Mutating a minibinder against a Methylocaldum marinum decarboxylase

The target is the Orn/Lys/Arg decarboxylase major region from Methylocaldum marinum.

Target sequence: MEDRKRTTEARILSHFPEVRTKVLASPEFAAWLSSLTALDVDGETLYLRGGDMLRDKDQVIFEWARQHGLLTDAAISRAMKAEDE

Starting binder: MSEAERRRLLRKIDKFFDAVIELIKRKYPNVNTDDLLRDVRAFRRIARKRPSEKLVKKAAEPIAKKARRMGLDLDEELERLLEELKRQ

Every structure and binding change here comes from a computational model's predictions, and none is measured.

A quick pass on K66->R predicts that it hurts binding badly. K66, on the binder's third helix, only grazes the target's T37, and with arginine the model finds no convincing way to dock the binder. The charge is unchanged and the old contact is faint, so the contacts don't explain the drop. The starting design remains the current lead.

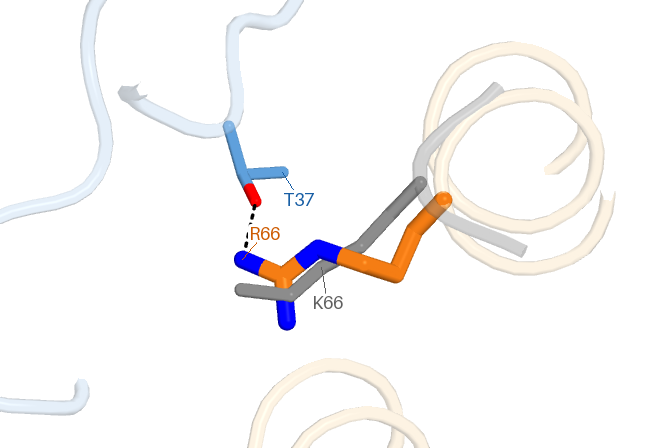
K66->R beside the target's T37, with the old side chain gray, the new one orange and target residues blue. In every panel, a dashed line is a polar contact in that particular model; some don't hold up in repeat predictions, and the text doesn't count them.

If P62->I is made, binding is likely to be far poorer. P62, also in helix 3, rests against the target's L39, and the mutant has no reliable bound pose. Isoleucine might seem a natural partner for leucine, but its branched side chain may need more room than this spot offers.

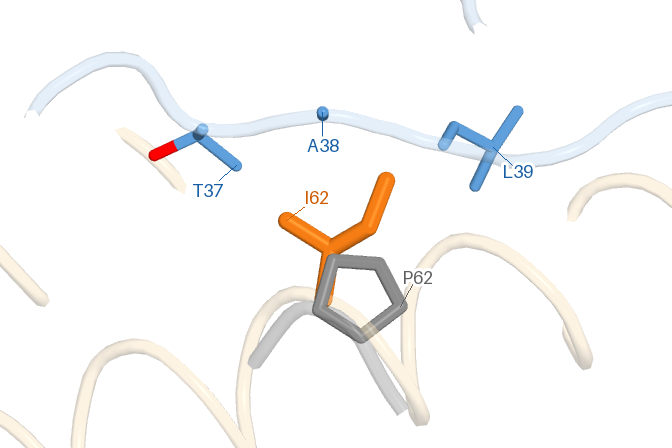
P62->I near target T37, A38 and L39, overlaid on the lead's pose.

What K66->L does, according to the model, is sharply reduce binding. A hydrophobic side chain replaces the lysine at the edge of the target's T37, and the docking becomes uncertain. Again, so faint a contact offers little explanation.

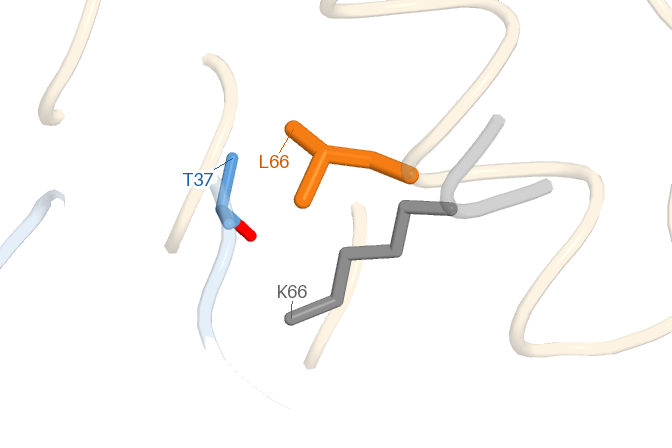
K66->L near target T37, overlaid on the lead's pose.

Against the target, F43->V makes for about the same predicted binding. F43, in helix 2, lies against the target's T37 and L39, while the smaller valine reaches only L39. Elsewhere, binder R45 trades its hydrogen bond to the target's G51 backbone for a salt bridge with D52. Binder A42 and K58 pick up packing on D52 and D40, respectively, but binder D39 stops packing on T37 and K54 loses its salt bridge to target D42. The gains and losses appear to cancel, and the lead keeps F43.

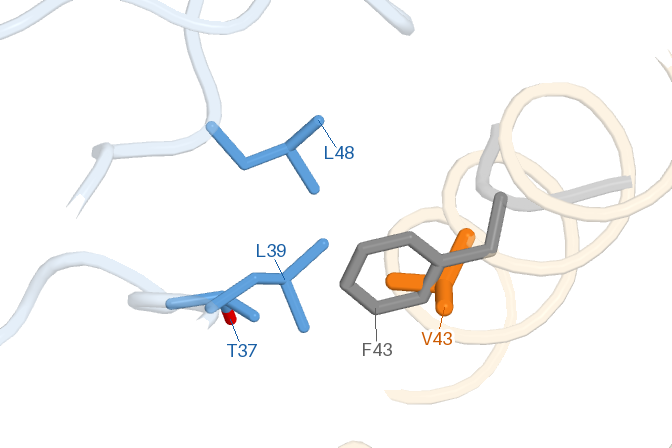
F43->V with target T37, L39 and L48.

I46->R + K49->T + K58->H + P62->M looks very damaging to predicted binding. In the lead, I46 sits against the target's D52 and L54, K49 forms a salt bridge with D52, and K58 and P62 lie by L39. The mutant has no dependable pose. Threonine cannot keep that salt bridge, and arginine puts a charge beside a leucine, but any of the four mutations could contribute.

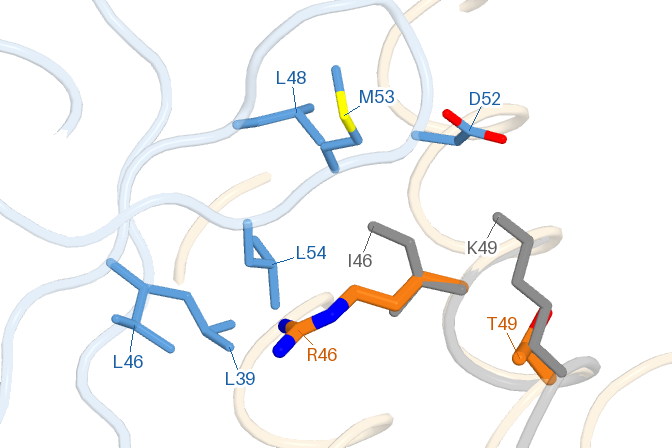
I46->R and K49->T near target D52, M53 and L54, overlaid on the lead's pose.

With D39->V + K49->L + K58->R + P62->W, binding is expected to be much weaker, and no clear complex emerges. Valine cannot make binder D39's hydrogen bond to target T37, and leucine cannot pair with the charge on target D52. Tryptophan also puts a very large ring where proline meets target L39. The blame can't be divided among them.

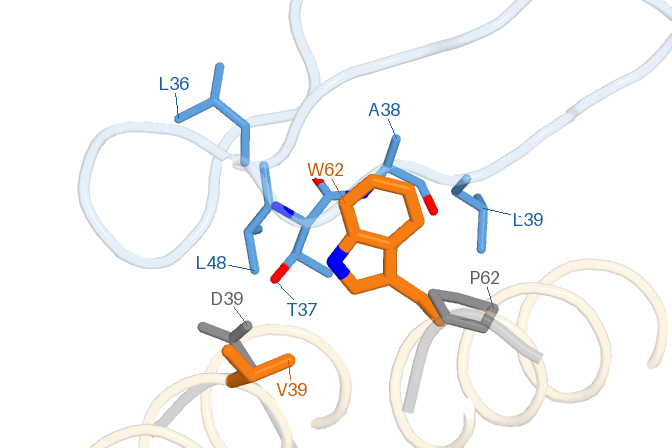
P62->W and D39->V near target T37, L39 and L48, overlaid on the lead's pose.

What I46->M + K58->H + K66->R + R69->K does, in the prediction, is cut binding steeply. Only I46 has substantial contacts to lose, with target D52 and L54, while the other three skim the stretch from S34 to D40. The model cannot place this mutant with confidence. K66->R has the same effect alone, so this says little about the other mutations.

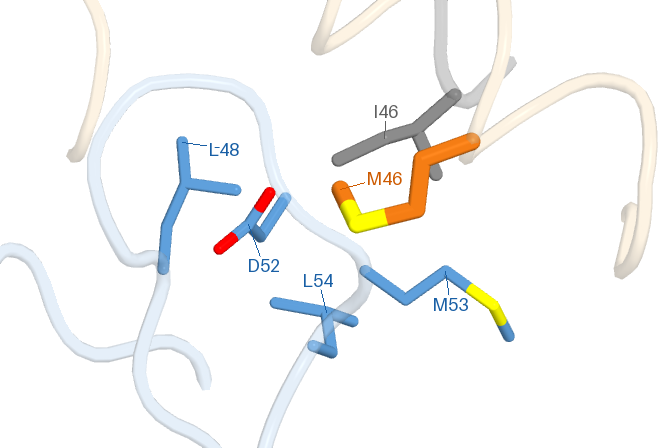
I46->M with target L48, D52, M53 and L54.

F43->E + R45->V + K49->F + A59->P makes for a far worse binder in the model, with no settled pose. It puts an acid where F43 meets target T37 and L39, and removes the side chains that bond to the G51 backbone and to D52. A new proline at 59, close to target L39, could also distort helix 3.

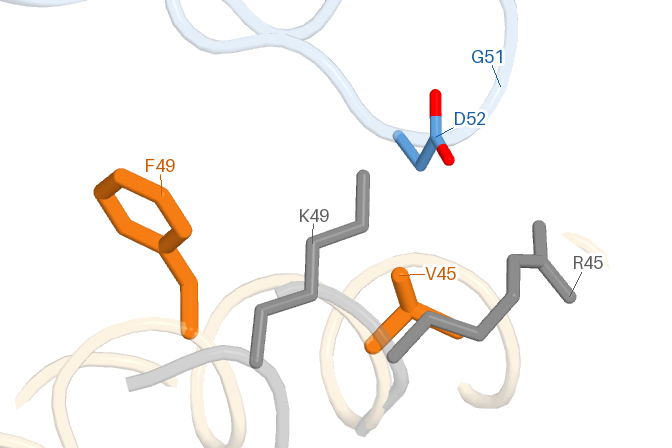
R45->V and K49->F near target G51 and D52, overlaid on the lead's pose.

A first look at D39->Q + A42->V + R45->Q + K66->R suggests a large loss of binding. Binder D39 and A42 both lie against target L48, and both grow larger here. R45, which hydrogen-bonds to the target's G51 backbone, becomes shorter and neutral. No trustworthy pose results, though K66->R alone could account for that.

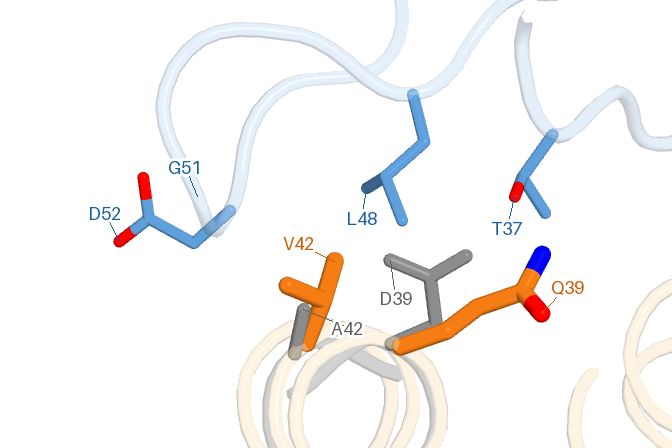
A42->V and D39->Q near target T37, L48, G51 and D52, overlaid on the lead's pose.

If K49->R is made, binding is likely to be better. The helix 2 lysine forms a salt bridge with target D52, and arginine keeps it while adding a hydrogen bond to the D52 backbone. Binder R45 now bridges to D52 as well. Arginine's broad, charged tip can donate several hydrogen bonds, which probably lets it hold side chain and backbone at once. This mutant becomes the current lead.

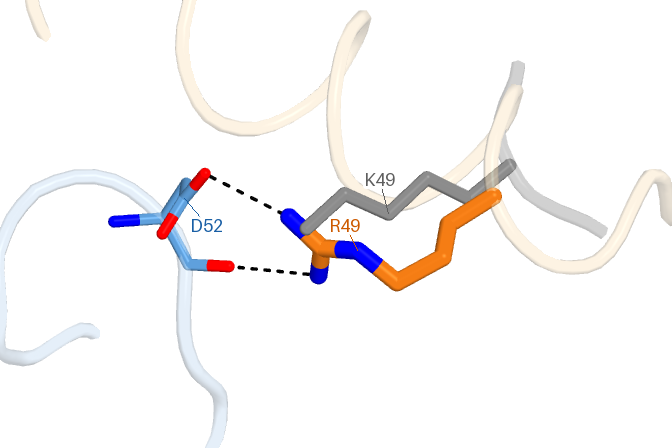
K49->R with target D52.

What K58->L does, by the model's estimate, is boost binding. In the current lead, K58 on helix 3 leans on the target's L39. Leucine keeps that contact and also reaches V41. These two hydrophobic strand residues plausibly suit a nonpolar partner better than a flexible, charged one. L58 joins R49 in the lead.

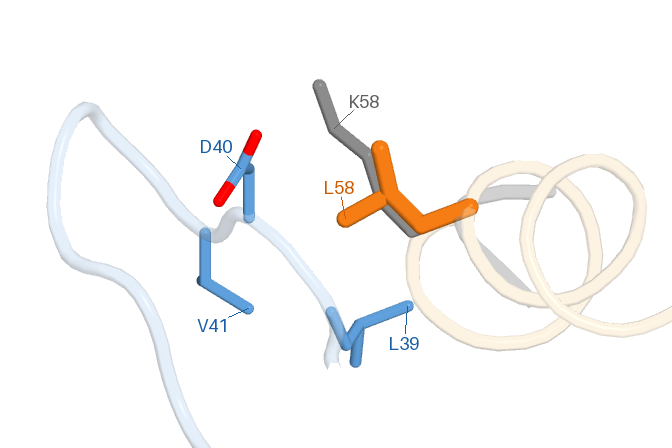
K58->L with target L39, D40 and V41.

R45->Q + R49->Y + K54->S + K66->R gives a much worse predicted binder, one the model cannot dock reliably. The lead's R45 and R49 both pair with target D52, and its K54 pairs with target D42. Neutral side chains can make none of these salt bridges, a plausible cause, although the accompanying change at 66 clouds the reading.

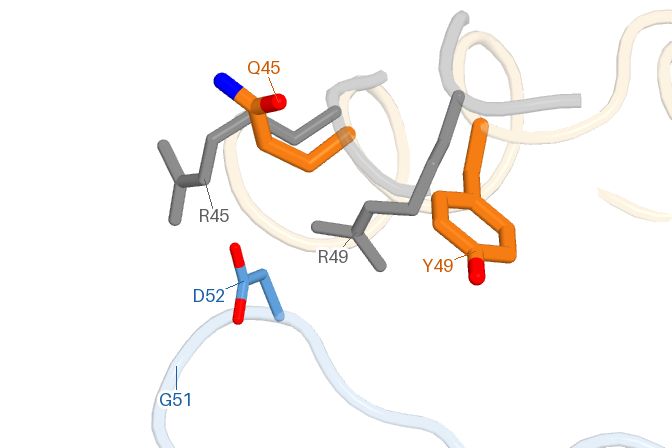
R49->Y and R45->Q near target G51 and D52, overlaid on the lead's pose.

On a quick pass, P62->N seems to hurt modelled binding severely. The lead's proline nestles against target A38 and L39, and with asparagine the pose is uncertain. A polar amide is a poor match for that nonpolar surface. Since isoleucine also fares badly here, size may matter as well as polarity.

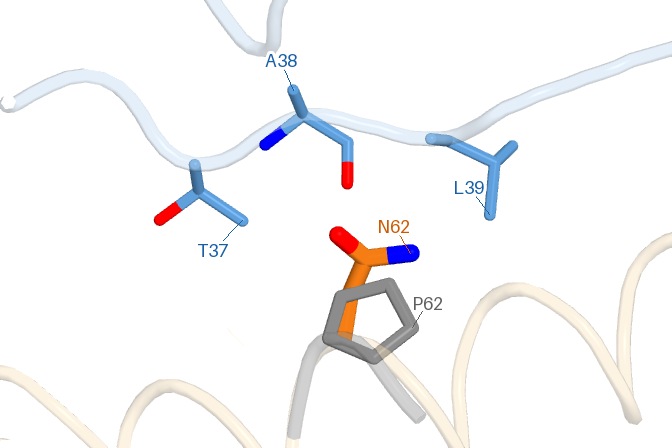
P62->N near target T37, A38 and L39, overlaid on the lead's pose.

If A42->Y + F43->I + R45->K + K54->E is made, expect far poorer binding. Tyrosine adds bulk where alanine meets target L48, and isoleucine replaces the ring lying across T37, L39 and L48. Lysine shortens the side chain that reaches G51 and D52, while glutamate at 54 would face a like charge in target D42. No convincing complex forms, and no single cause stands out.

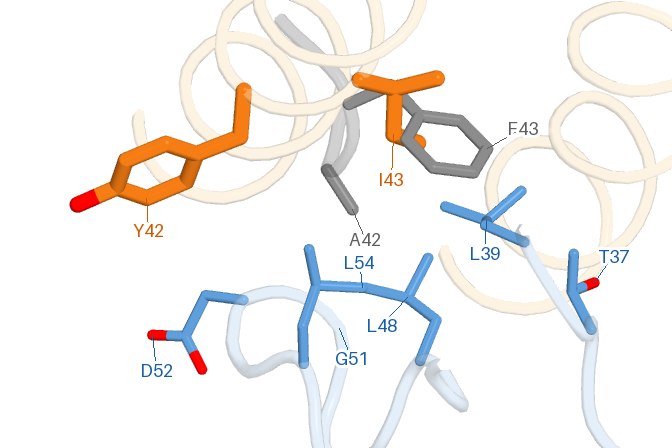
F43->I and A42->Y with target T37, L39, L48 and D52.

What L55->K does, computationally, is greatly reduce binding. In the current lead, this helix 3 leucine only brushes the target's L39 and L54, yet the mutant has no dependable pose. Perhaps a charge is unwelcome beside those leucines, or L55 helps hold the binder's own helices together. The contacts alone don't settle it.

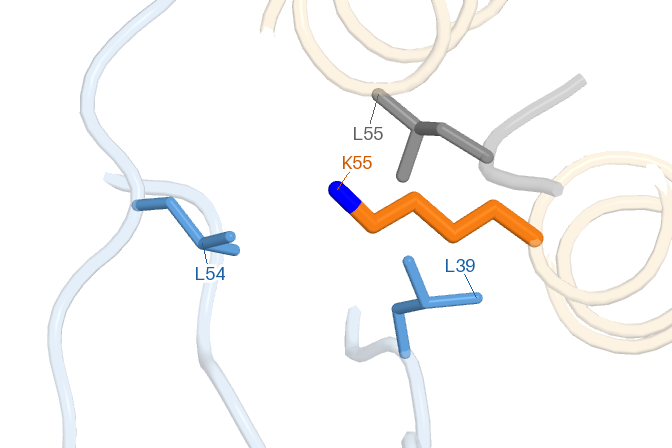
L55->K with target L39 and L54.

Against the target, A42->S + I46->M + R49->F + K66->R makes for much weaker predicted binding, with the docking unresolved. Phenylalanine can form neither of R49's bonds to target D52. The side chains resting on target L48 and L54 change too, as does the one near T37, so the arginine's loss is only one suspect.

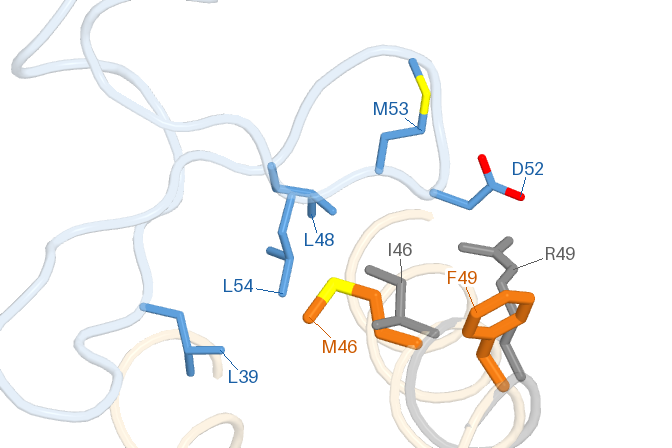
I46->M and R49->F near target D52, M53 and L54, overlaid on the lead's pose.

D39->L + A42->K + P62->I + K86->L appears to hurt computed binding heavily, and yields no credible pose. Binder D39 can no longer hydrogen-bond to target T37, a long lysine replaces the alanine against L48, and P62->I is already costly alone in the starting design. K86, on helix 4, has no consistent contact with the target.

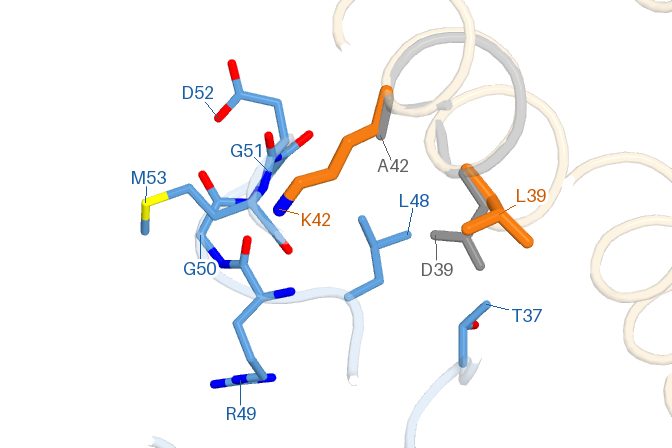
A42->K and D39->L near target T37, L48, G51 and D52, overlaid on the lead's pose.

If R45->M is made, binding is likely to be far poorer. R45 hydrogen-bonds to the target's G51 backbone, lies along D52 and forms a salt bridge with it. Methionine merely grazes D52. Binder R49 also loses its backbone hydrogen bond, and binder D39 its packing on T37. This single mutation suggests that length is not enough at 45, and that the charged tip helps steady neighboring contacts.

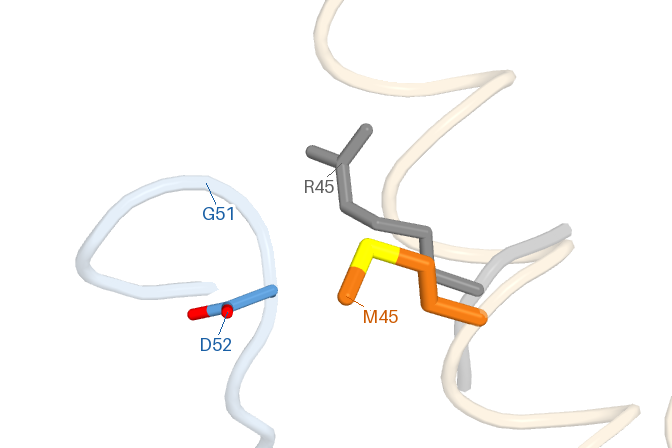
R45->M with target G51 and D52.

What A42->G + A59->E + P62->A + K66->R does, the model predicts, is improve binding. Glycine gives up alanine's contact with target L48 and sits lightly by G51 and D52. E59 packs against target L39, which alanine hardly reached, and A62 keeps touching L39 but lets go of A38. R66 now lies against T37 and hydrogen-bonds to it. Binder R69 gains hydrogen bonds to the backbone of target S35 and L36, while F43 loses contact with L39.

K66->R is very costly alone in the starting design, so its effect evidently depends on its surroundings. Smaller residues at 42 and 62 may let the helices settle where R66 and R69 can reach the target, but no mutant separates these changes. All four are carried forward.

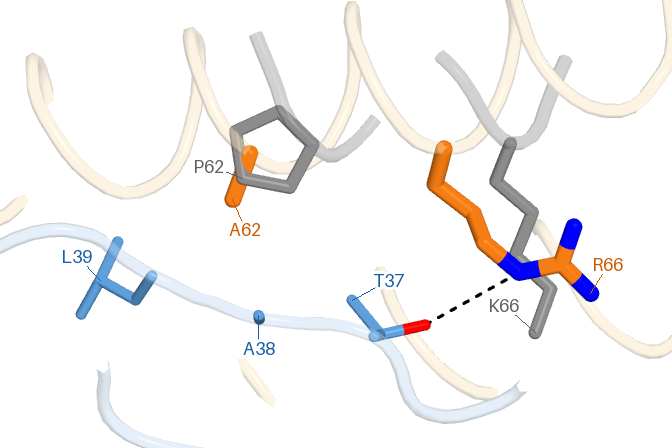
P62->A and K66->R with target T37, A38 and L39.

This last lead is the best design overall, with a confidently modelled interface and far better predicted binding than the start. It carries A42->G + K49->R + K58->L + A59->E + P62->A + K66->R.

Final binder: MSEAERRRLLRKIDKFFDAVIELIKRKYPNVNTDDLLRDVRGFRRIARRRPSEKLVKLEAEAIAKRARRMGLDLDEELERLLEELKRQ

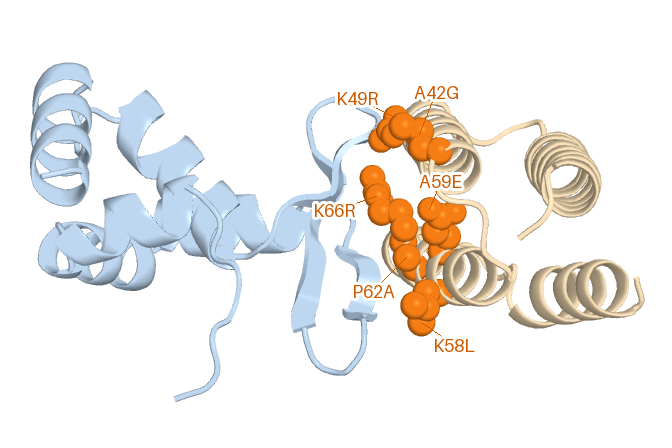
The final complex, with the target pale blue, the binder pale orange and side chains that differ from the start as orange spheres.

The predictions favor a binder that meets this target's acids and exposed backbone with basic side chains, and covers the hydrophobic residues between them. On helix 2, arginines at 45 and 49 hold the target's G51 and D52, each supported by a single mutation. Binder I46 covers target M53 and L54, while D39 hydrogen-bonds to T37. F43 rests on T37 and L48, though valine does about as well in the starting design.

On helix 3, the model favors leucine at 58 against target L39 and V41, and a small residue at 62. The best design also pairs K54 with target D42, lays E59 against L39, and uses R66 and R69 to bond with the target's S35 to T37 stretch. The predictions argue against replacing the charge at 45 with a nonpolar side chain, putting lysine at 55, placing larger or polar residues at 62, and changing K66 by itself in the starting design.